# Mutating a minibinder against methionine–tRNA ligase

Target sequence: MINIDDFAKVEIKVGLVTQAEDVEKSNKLIRLQVDFGKEELRTIFTGVRTFGYAPEDFTDKQFLFVTNLEPRKMMGEESQGMILAVDGQDKPFFVTAAGLPLGAKVS

Starting binder sequence: SLVEGDKVYFEFGDGIEEYAYVFTKEEANKLVKVLKENPNASFEELAKLIREVLAEIFKKNGEKMSKMSDKIMKLFIEELKEYLASQ

Predicted starting complex, target first:
Amino acid sequence: MINIDDFAKVEIKVGLVTQAEDVEKSNKLIRLQVDFGKEELRTIFTGVRTFGYAPEDFTDKQFLFVTNLEPRKMMGEESQGMILAVDGQDKPFFVTAAGLPLGAKVS
Amino acid sequence: SLVEGDKVYFEFGDGIEEYAYVFTKEEANKLVKVLKENPNASFEELAKLIREVLAEIFKKNGEKMSKMSDKIMKLFIEELKEYLASQ
Repeated sequence: MINIDDFAKVEIKVGLVTQAEDVEKSNKLIRLQVDFGKEELRTIFTGVRTFGYAPEDFTDKQFLFVTNLEPRKMMGEESQGMILAVDGQDKPFFVTAAGLPLGAKVS
Repeated sequence: SLVEGDKVYFEFGDGIEEYAYVFTKEEANKLVKVLKENPNASFEELAKLIREVLAEIFKKNGEKMSKMSDKIMKLFIEELKEYLASQ
């Protein structure tokens, strides 16, 4: 069980994927360029190619992202966040944020 | 793992908590040495030692390291075992 202060530590925001591409030398990674509004685009990686996801599943779509994780190294690059997903039986499903303001925080 | 020249590539995770490391062979060998020197160690002991080696590698390279969950560390240990077996 967590308290409200613990929940408040996690930042989840609406982001628009402006570009997505498979990562060279990777069997799992898709690189996302994500627009959160009034800041530089972020590069965020997700490892869901093995579940049948492709760049077109992300490009020009809005999702929820965790935006305050420590950066992680991904094939010599850095991932500046994590896409929010719901565990399915066979694969993760992403949380769409279509029509919501970019950079809006979940609370 | 993929090996190209002096580089060893490790990809592991559940798709959402995902990691993709590129190490030199020297760095990869430091990691698998933990397995070689501790054949009867518990997961908890191996995970602690592997986190220490990872932290040293990232510190030496001037990089920050996010702490992976125990669930994903188990996957990394399996990748390291595969790499060790291929040597």

The target was a methionine–tRNA ligase, possibly a single domain of it, from the Patescibacteria group. Its site comprised a polar loop from K25 to L29, backbone groups at T46 and G47, a nonpolar patch around M82, A85 and P92, and a stretch from E70 to M75 bearing the basic R72 and K73. The 87-residue binder met it mainly through strands and loops.

All structures and effects described here came from computational prediction, and no binding was measured. Each design was made from, and compared with, the best one so far, called the parent. Mutated positions always belong to the binder.

## Design 1

The mutations were M to P at position 65, a loop residue that grazed target E70, and E to K at position 79, in helix 3 without steady target contact. The modelled interface deteriorated. Neither new residue held a contact, and binder G15 lost its hydrogen bonds to target T46 and G47. Proline may have restricted the loop, but its effect was not isolated.

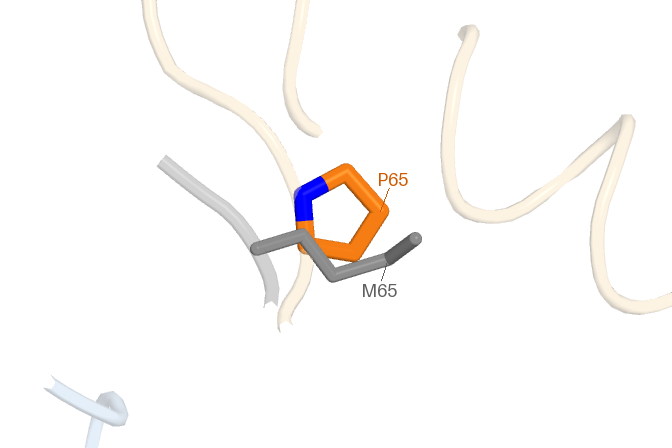
M to P at position 65, old side chain gray and new orange; target residues, blue in other close-ups, were too distant to draw. Throughout, dashed lines are the polar contacts of just the one model drawn; the description keeps to bonds found in a majority of the models.

## Design 2

This design combined Y to K at position 9, E to K at position 18 and K to R at position 67. Y9 had rested against target K25 and M75, E18 had paired with target K28, and K67 had brushed target E70. It came out behind in the prediction. The binder adopted another pose, with both new lysines pairing with target D35, perhaps because positive charge suited the original, basic site poorly.

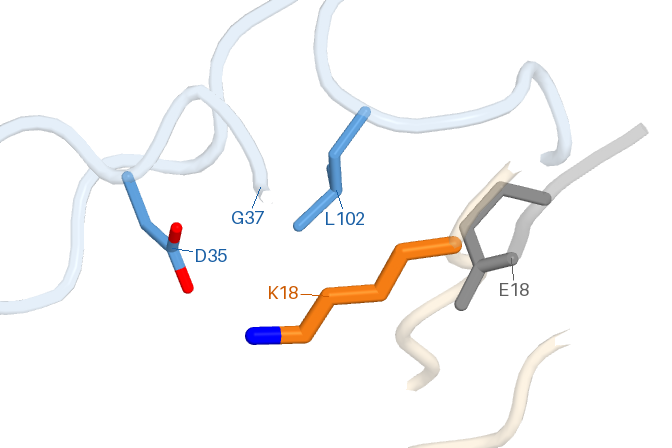
E to K at position 18 with target D35, G37 and L102, the parent laid onto the new pose.

## Design 3

E to Y at position 4 accompanied G to N at position 15. E4 had formed a salt bridge with target K25, while the G15 backbone had bonded to target T46 and G47. The modelled interface deteriorated. Y4 lay against target K25, but the G15 bonds vanished and binder I16 left target A85 and P92. The loop may have needed glycine's small size and backbone freedom.

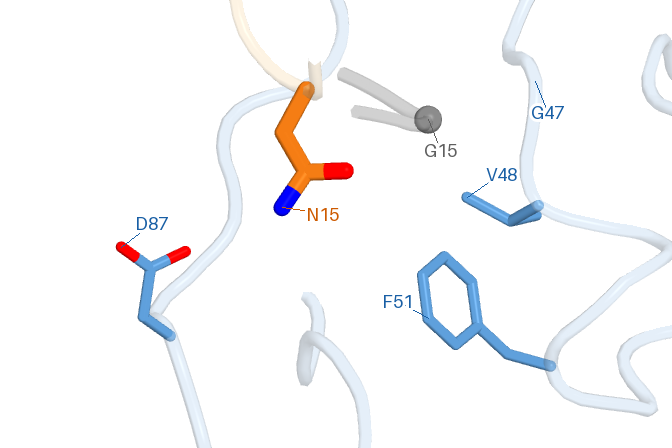
G to N at position 15 with target G47, V48, F51 and D87.

## Design 4

The mutations were I to D at position 16, E to D at position 17 and A to E at position 20. I16 had covered the nonpolar patch, E17 had skimmed target R72, and A20 had sat against target M74 and M75. The design came out far behind, with no reliable predicted pose. Placing carboxylates against nonpolar surfaces was a likely cause.

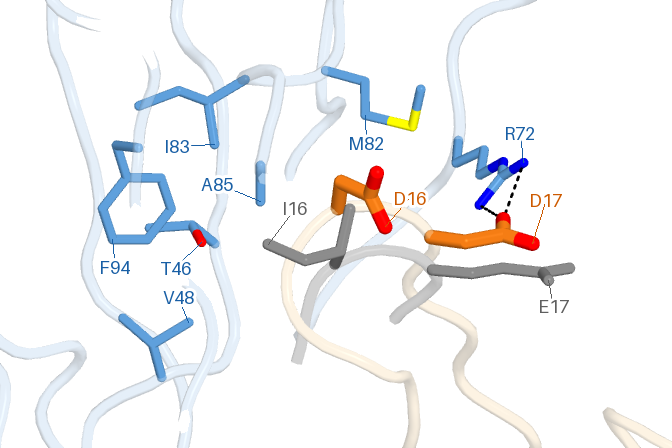
I to D at position 16 and E to D at position 17, with target R72, M82, A85 and F94.

## Design 5

F to Y at position 12 joined E to K at position 63 and K to Y at position 64. Loop residue E63 had paired with target K73, whereas F12 and K64 had only grazed target K28 and P71, respectively. The prediction put this design behind. K63 held no contact, and binder S66 let go of target E70 and R72, although binder I16 reached target F94. The lost salt bridge probably contributed.

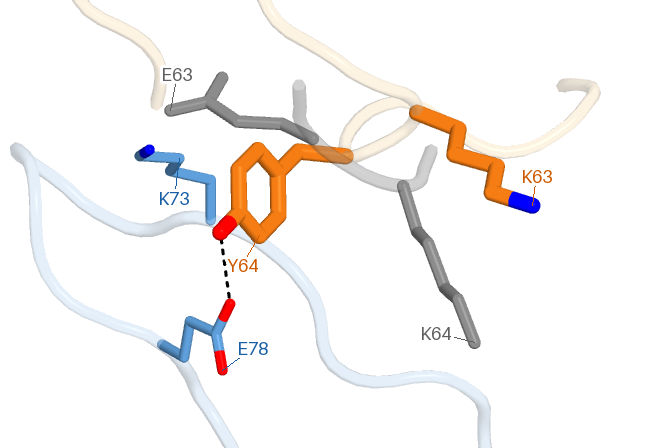
K to Y at position 64 and E to K at position 63, with target K73 and E78.

## Design 6

The sole mutation was I to E at position 16, the loop residue lying on target M82, A85 and P92. The modelled interface deteriorated sharply, and the binder could not be placed with confidence. Burying a charge without a partner is costly, which likely explained the result.

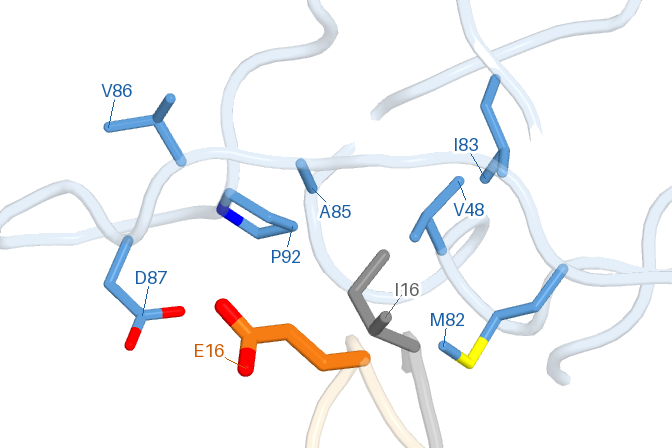
I to E at position 16, laid onto the parent's pose, with target M82, A85, D87 and P92.

## Design 7

E to M at position 11 came with E to K at position 17. In strand 2, E11 had hydrogen-bonded to target S26 and the N27 backbone and touched M75; E17 had just reached target R72. This design fell far behind in the prediction, without a dependable pose. Methionine presumably could not replace those hydrogen bonds, though the added lysine may also have mattered.

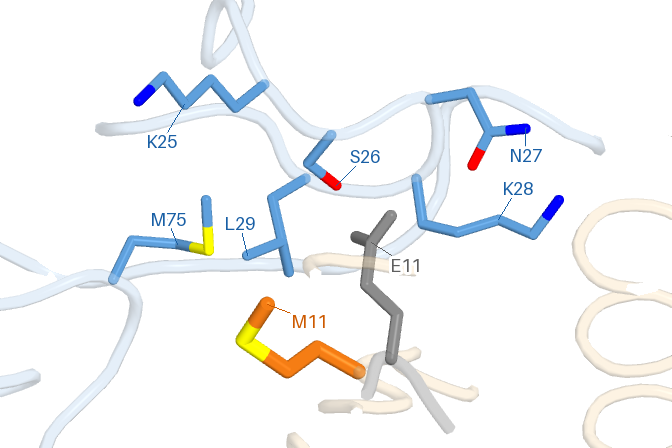
E to M at position 11 with target S26, N27, K28 and M75.

## Design 8

Y to F at position 21 removed a hydroxyl from a strand 3 residue in marginal contact with target K73. The modelled interface deteriorated, and the pose became uncertain. So faint a contact did not explain the loss.

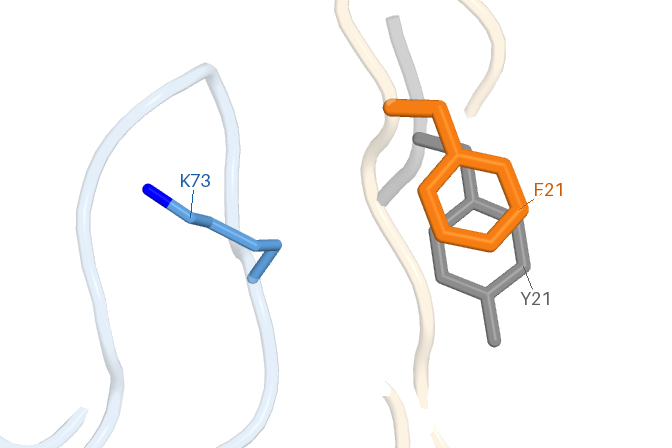
Y to F at position 21 with target K73.

## Design 9

E to Y at position 11, made alone, replaced the hydrogen-bond partner of target S26 and N27. The design came out far behind in the prediction. No trustworthy pose emerged, suggesting that a bulky ring could not stand in for the carboxylate at this polar loop.

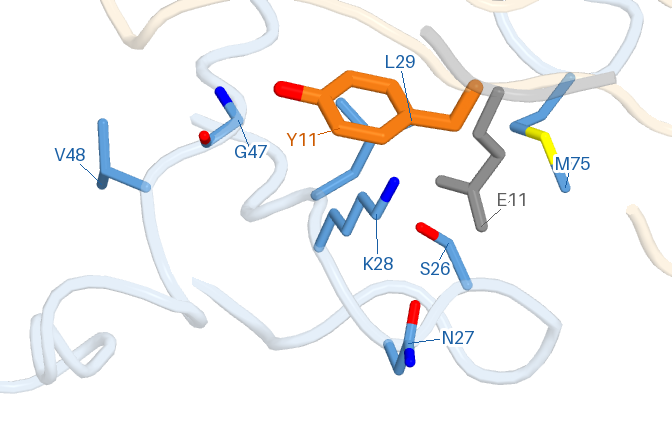
E to Y at position 11 with target S26, N27, K28 and M75.

## Design 10

The mutations were E to D at position 4, E to D at position 11 and I to A at position 72. The glutamates had engaged target K25, S26 and N27; I72, in helix 3, had no lasting target contact. The modelled interface deteriorated, leaving the placement unsure. Aspartate kept the charge but may have lacked the reach, or alanine may have loosened the binder's fold.

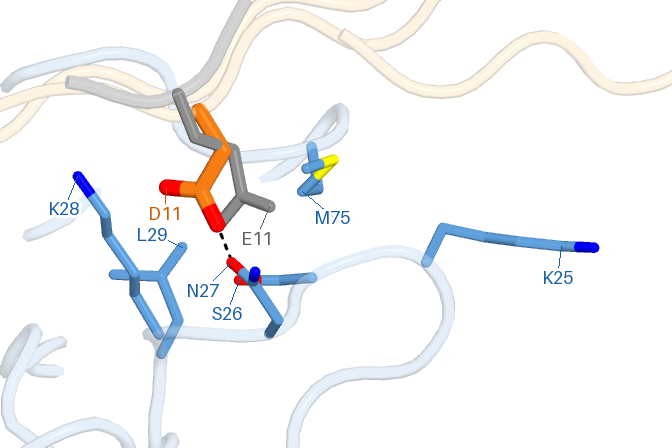
E to D at position 11 with target K25, S26, N27 and K28.

## Design 11

This design carried E to V at position 4, Y to R at position 21 and S to Q at position 66. E4 had paired with target K25, Y21 had brushed target K73, and S66 had bonded to the target backbone at E70 and P71. The prediction placed it far behind, with no credible pose. Lost polar contacts and repulsion between arginine and target K73 were both possible causes.

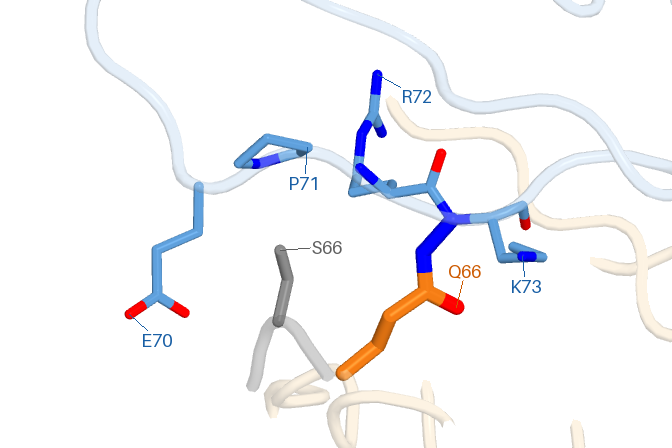
S to Q at position 66 with target E70, P71, R72 and K73.

## Design 12

Y to M at position 21 was combined with E to D at position 63 and M to F at position 65. Of the old residues, only E63 had made a substantial contact, its salt bridge with target K73. The modelled interface deteriorated greatly and the pose was unresolved. A shorter acid might have missed that lysine, but the mutations could not be separated.

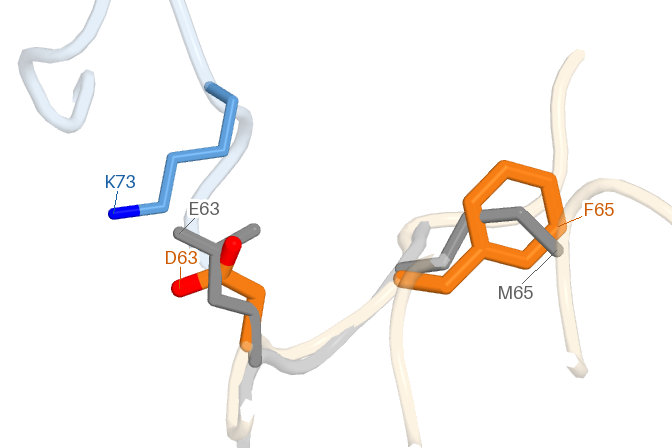
E to D at position 63 and M to F at position 65, laid onto the parent's pose, with target K73.

## Design 13

E to R at position 11 and E to D at position 17 altered the partner of target S26 and N27 and a residue grazing target R72. The design came out far behind, and the prediction could not settle its placement. Arginine was probably unwelcome near target K25 and K28, although neutral replacements had also fared badly, pointing to a need for glutamate itself.

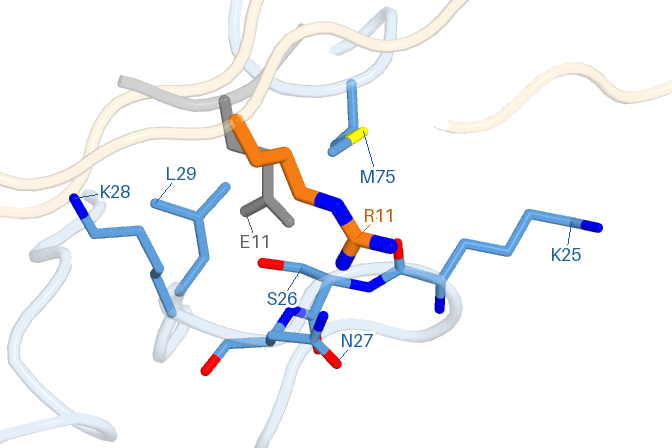
E to R at position 11, laid onto the parent's pose, with target K25, S26, N27 and K28.

## Design 14

The mutations were E to K at position 18 and M to F at position 65. In strand 3, E18 had formed a salt bridge with target K28 and contacted G47 and R72; M65 had skimmed target E70. The modelled interface deteriorated severely, with no reliable pose. As in design 2, a lysine facing target K28 was a plausible but unisolated cause.

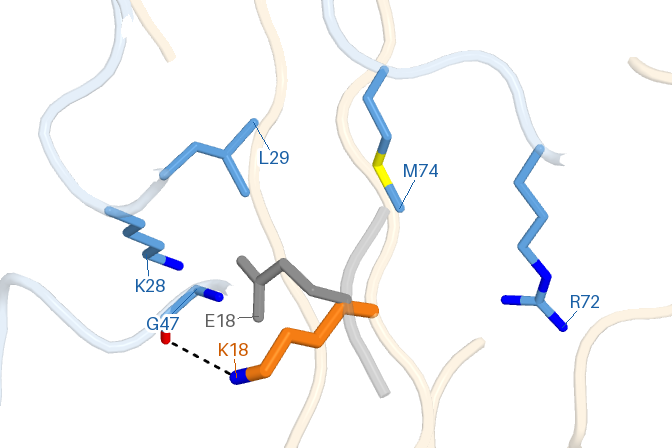
E to K at position 18 with target K28, L29, G47 and R72.

## Design 15

V to N at position 22 changed a strand 3 residue that had leaned on target M75. The design came out ahead in the prediction and became the parent. N22 held no steady contact, binder E11 and A20 stopped packing against target M75, and binder E18 shifted its packing from target K28 to L29. These contacts did not readily explain the gain.

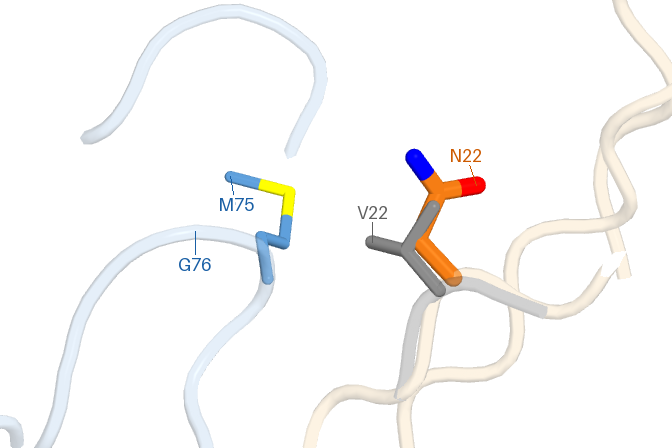
V to N at position 22 with target M75 and G76.

## Design 16

The parent, now carrying N22, received L to Y at position 2, K to L at position 67 and L to F at position 75. Neither old leucine had steadily touched the target, and K67 had grazed target E70. The modelled interface improved, and all three mutations were kept. Y2 brushed target K25, while L67 and F75 held no contact. Binder E11 and A20 regained target M75, and binder E18 left target L29 to pack against K28 in place of binder E11. The benefit may have been indirect, through the binder's own packing.

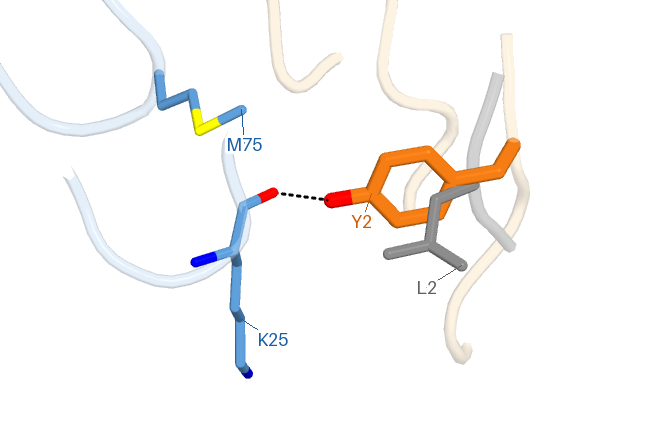
L to Y at position 2 with target K25 and M75.

## Design 17

I to M at position 16 accompanied S to Y at position 66. In this parent, I16 had covered target M82, A85, P92 and F94, and S66 had contacted target E70 and P71. The design landed far behind in the prediction. M16 traded target F94 for I83, Y66 lay against target P71 and R72, and binder A20 and Y21 lost their contacts with target K73. Either new shape may have displaced strand 3.

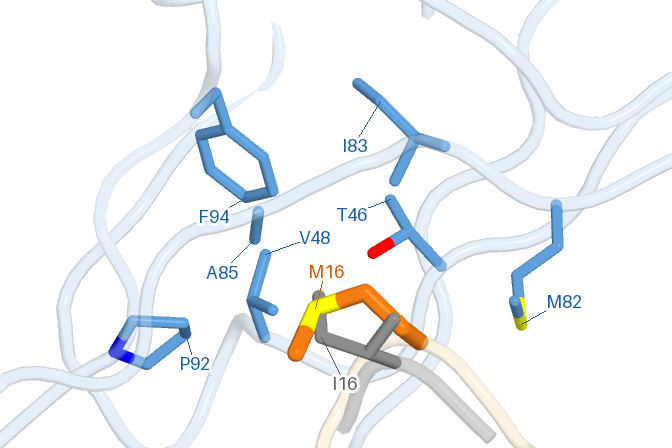
I to M at position 16 with target M82, I83, A85, P92 and F94.

## Design 18

The mutations were A to D at position 20, N to V at position 22 and K to S at position 64. A20 had made backbone hydrogen bonds with target K73 and M75 and nestled against M74 and M75. N22 had by now touched target M75, and K64 had grazed target E70 and P71. The modelled interface deteriorated steeply, leaving no dependable pose. As in design 4, an acid beside the target methionines was suspect, though undoing the favorable N22 may have contributed.

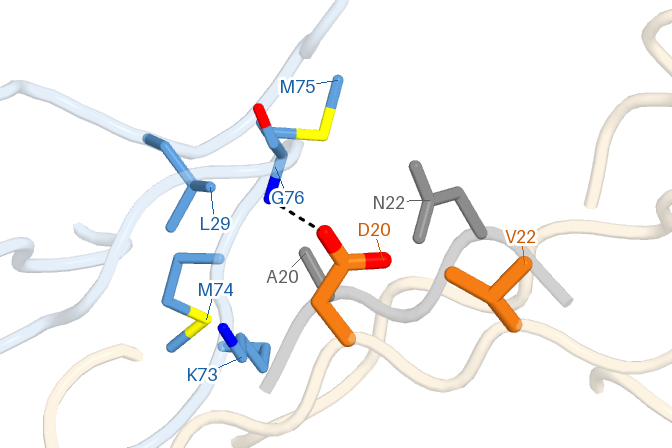
A to D at position 20 and N to V at position 22, with target K73, M74 and M75.

## Design 19

Y to F at position 21 was paired with K to E at position 60. Y21 had rested against target K73 in this parent, while K60, in helix 2, had no steady target contact. The modelled interface improved, and both mutations were retained. F21 kept its contact and E60 made none; binder E18 gained target L29, while binder M65 and S66 lost packing on target R72 and E70, respectively. Because F21 alone had come out behind in design 8, the gain probably depended on the changed parent or on E60, whose charge may have suited the basic site.

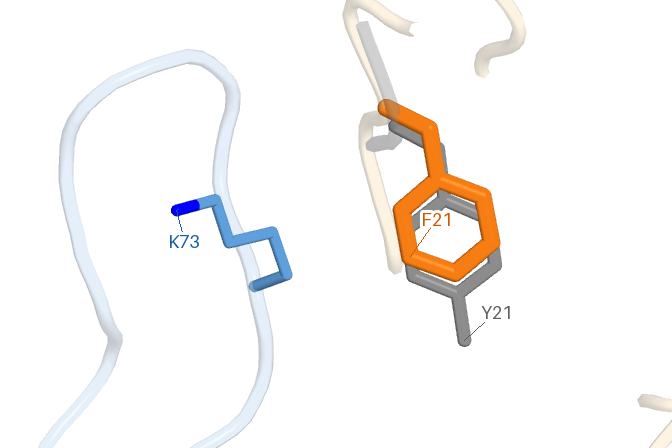
Y to F at position 21 with target K73.

## The resulting binder

Design 19 was the best overall, far ahead of the start and with a confidently predicted interface. It carried Y2, F21, N22, E60, L67 and F75.

Final sequence: SYVEGDKVYFEFGDGIEEYAFNFTKEEANKLVKVLKENPNASFEELAKLIREVLAEIFKENGEKMSLMSDKIMKFFIEELKEYLASQ

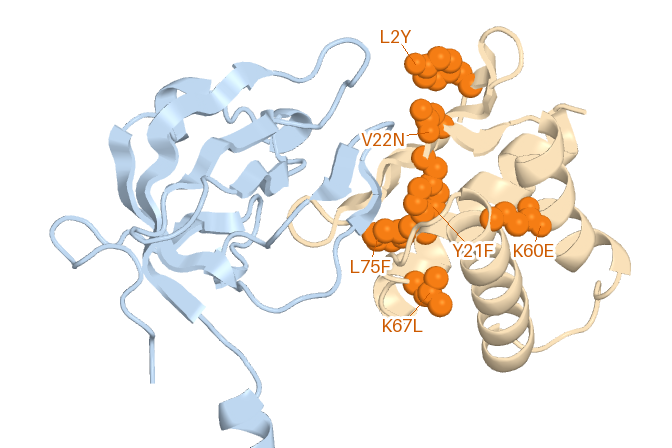
The final complex, target pale blue and binder pale orange, with side chains differing from the start as orange spheres.

The predictions favored binder glutamates at positions 4, 18 and 63, opposite target K25, K28 and K73, and at position 11, hydrogen-bonded to target S26. They also favored glycine at position 15 against target T46 and G47, isoleucine at 16 on the nonpolar patch, alanine at 20 beside target M74 and M75, and a small serine at 66 near target P71. Single mutations supported E11, I16 and N22 directly; the other preferences were inferred from contacts and combined mutations.

Designs fared poorly in the prediction when they put acids against nonpolar surfaces, reversed or shortened the contacting glutamates, or enlarged binder residues 15 or 66. The predicted gains came from preserving those central residues while changing the margins: asparagine at 22, a context-dependent choice of aromatic ring at 21, and positions with little direct target contact.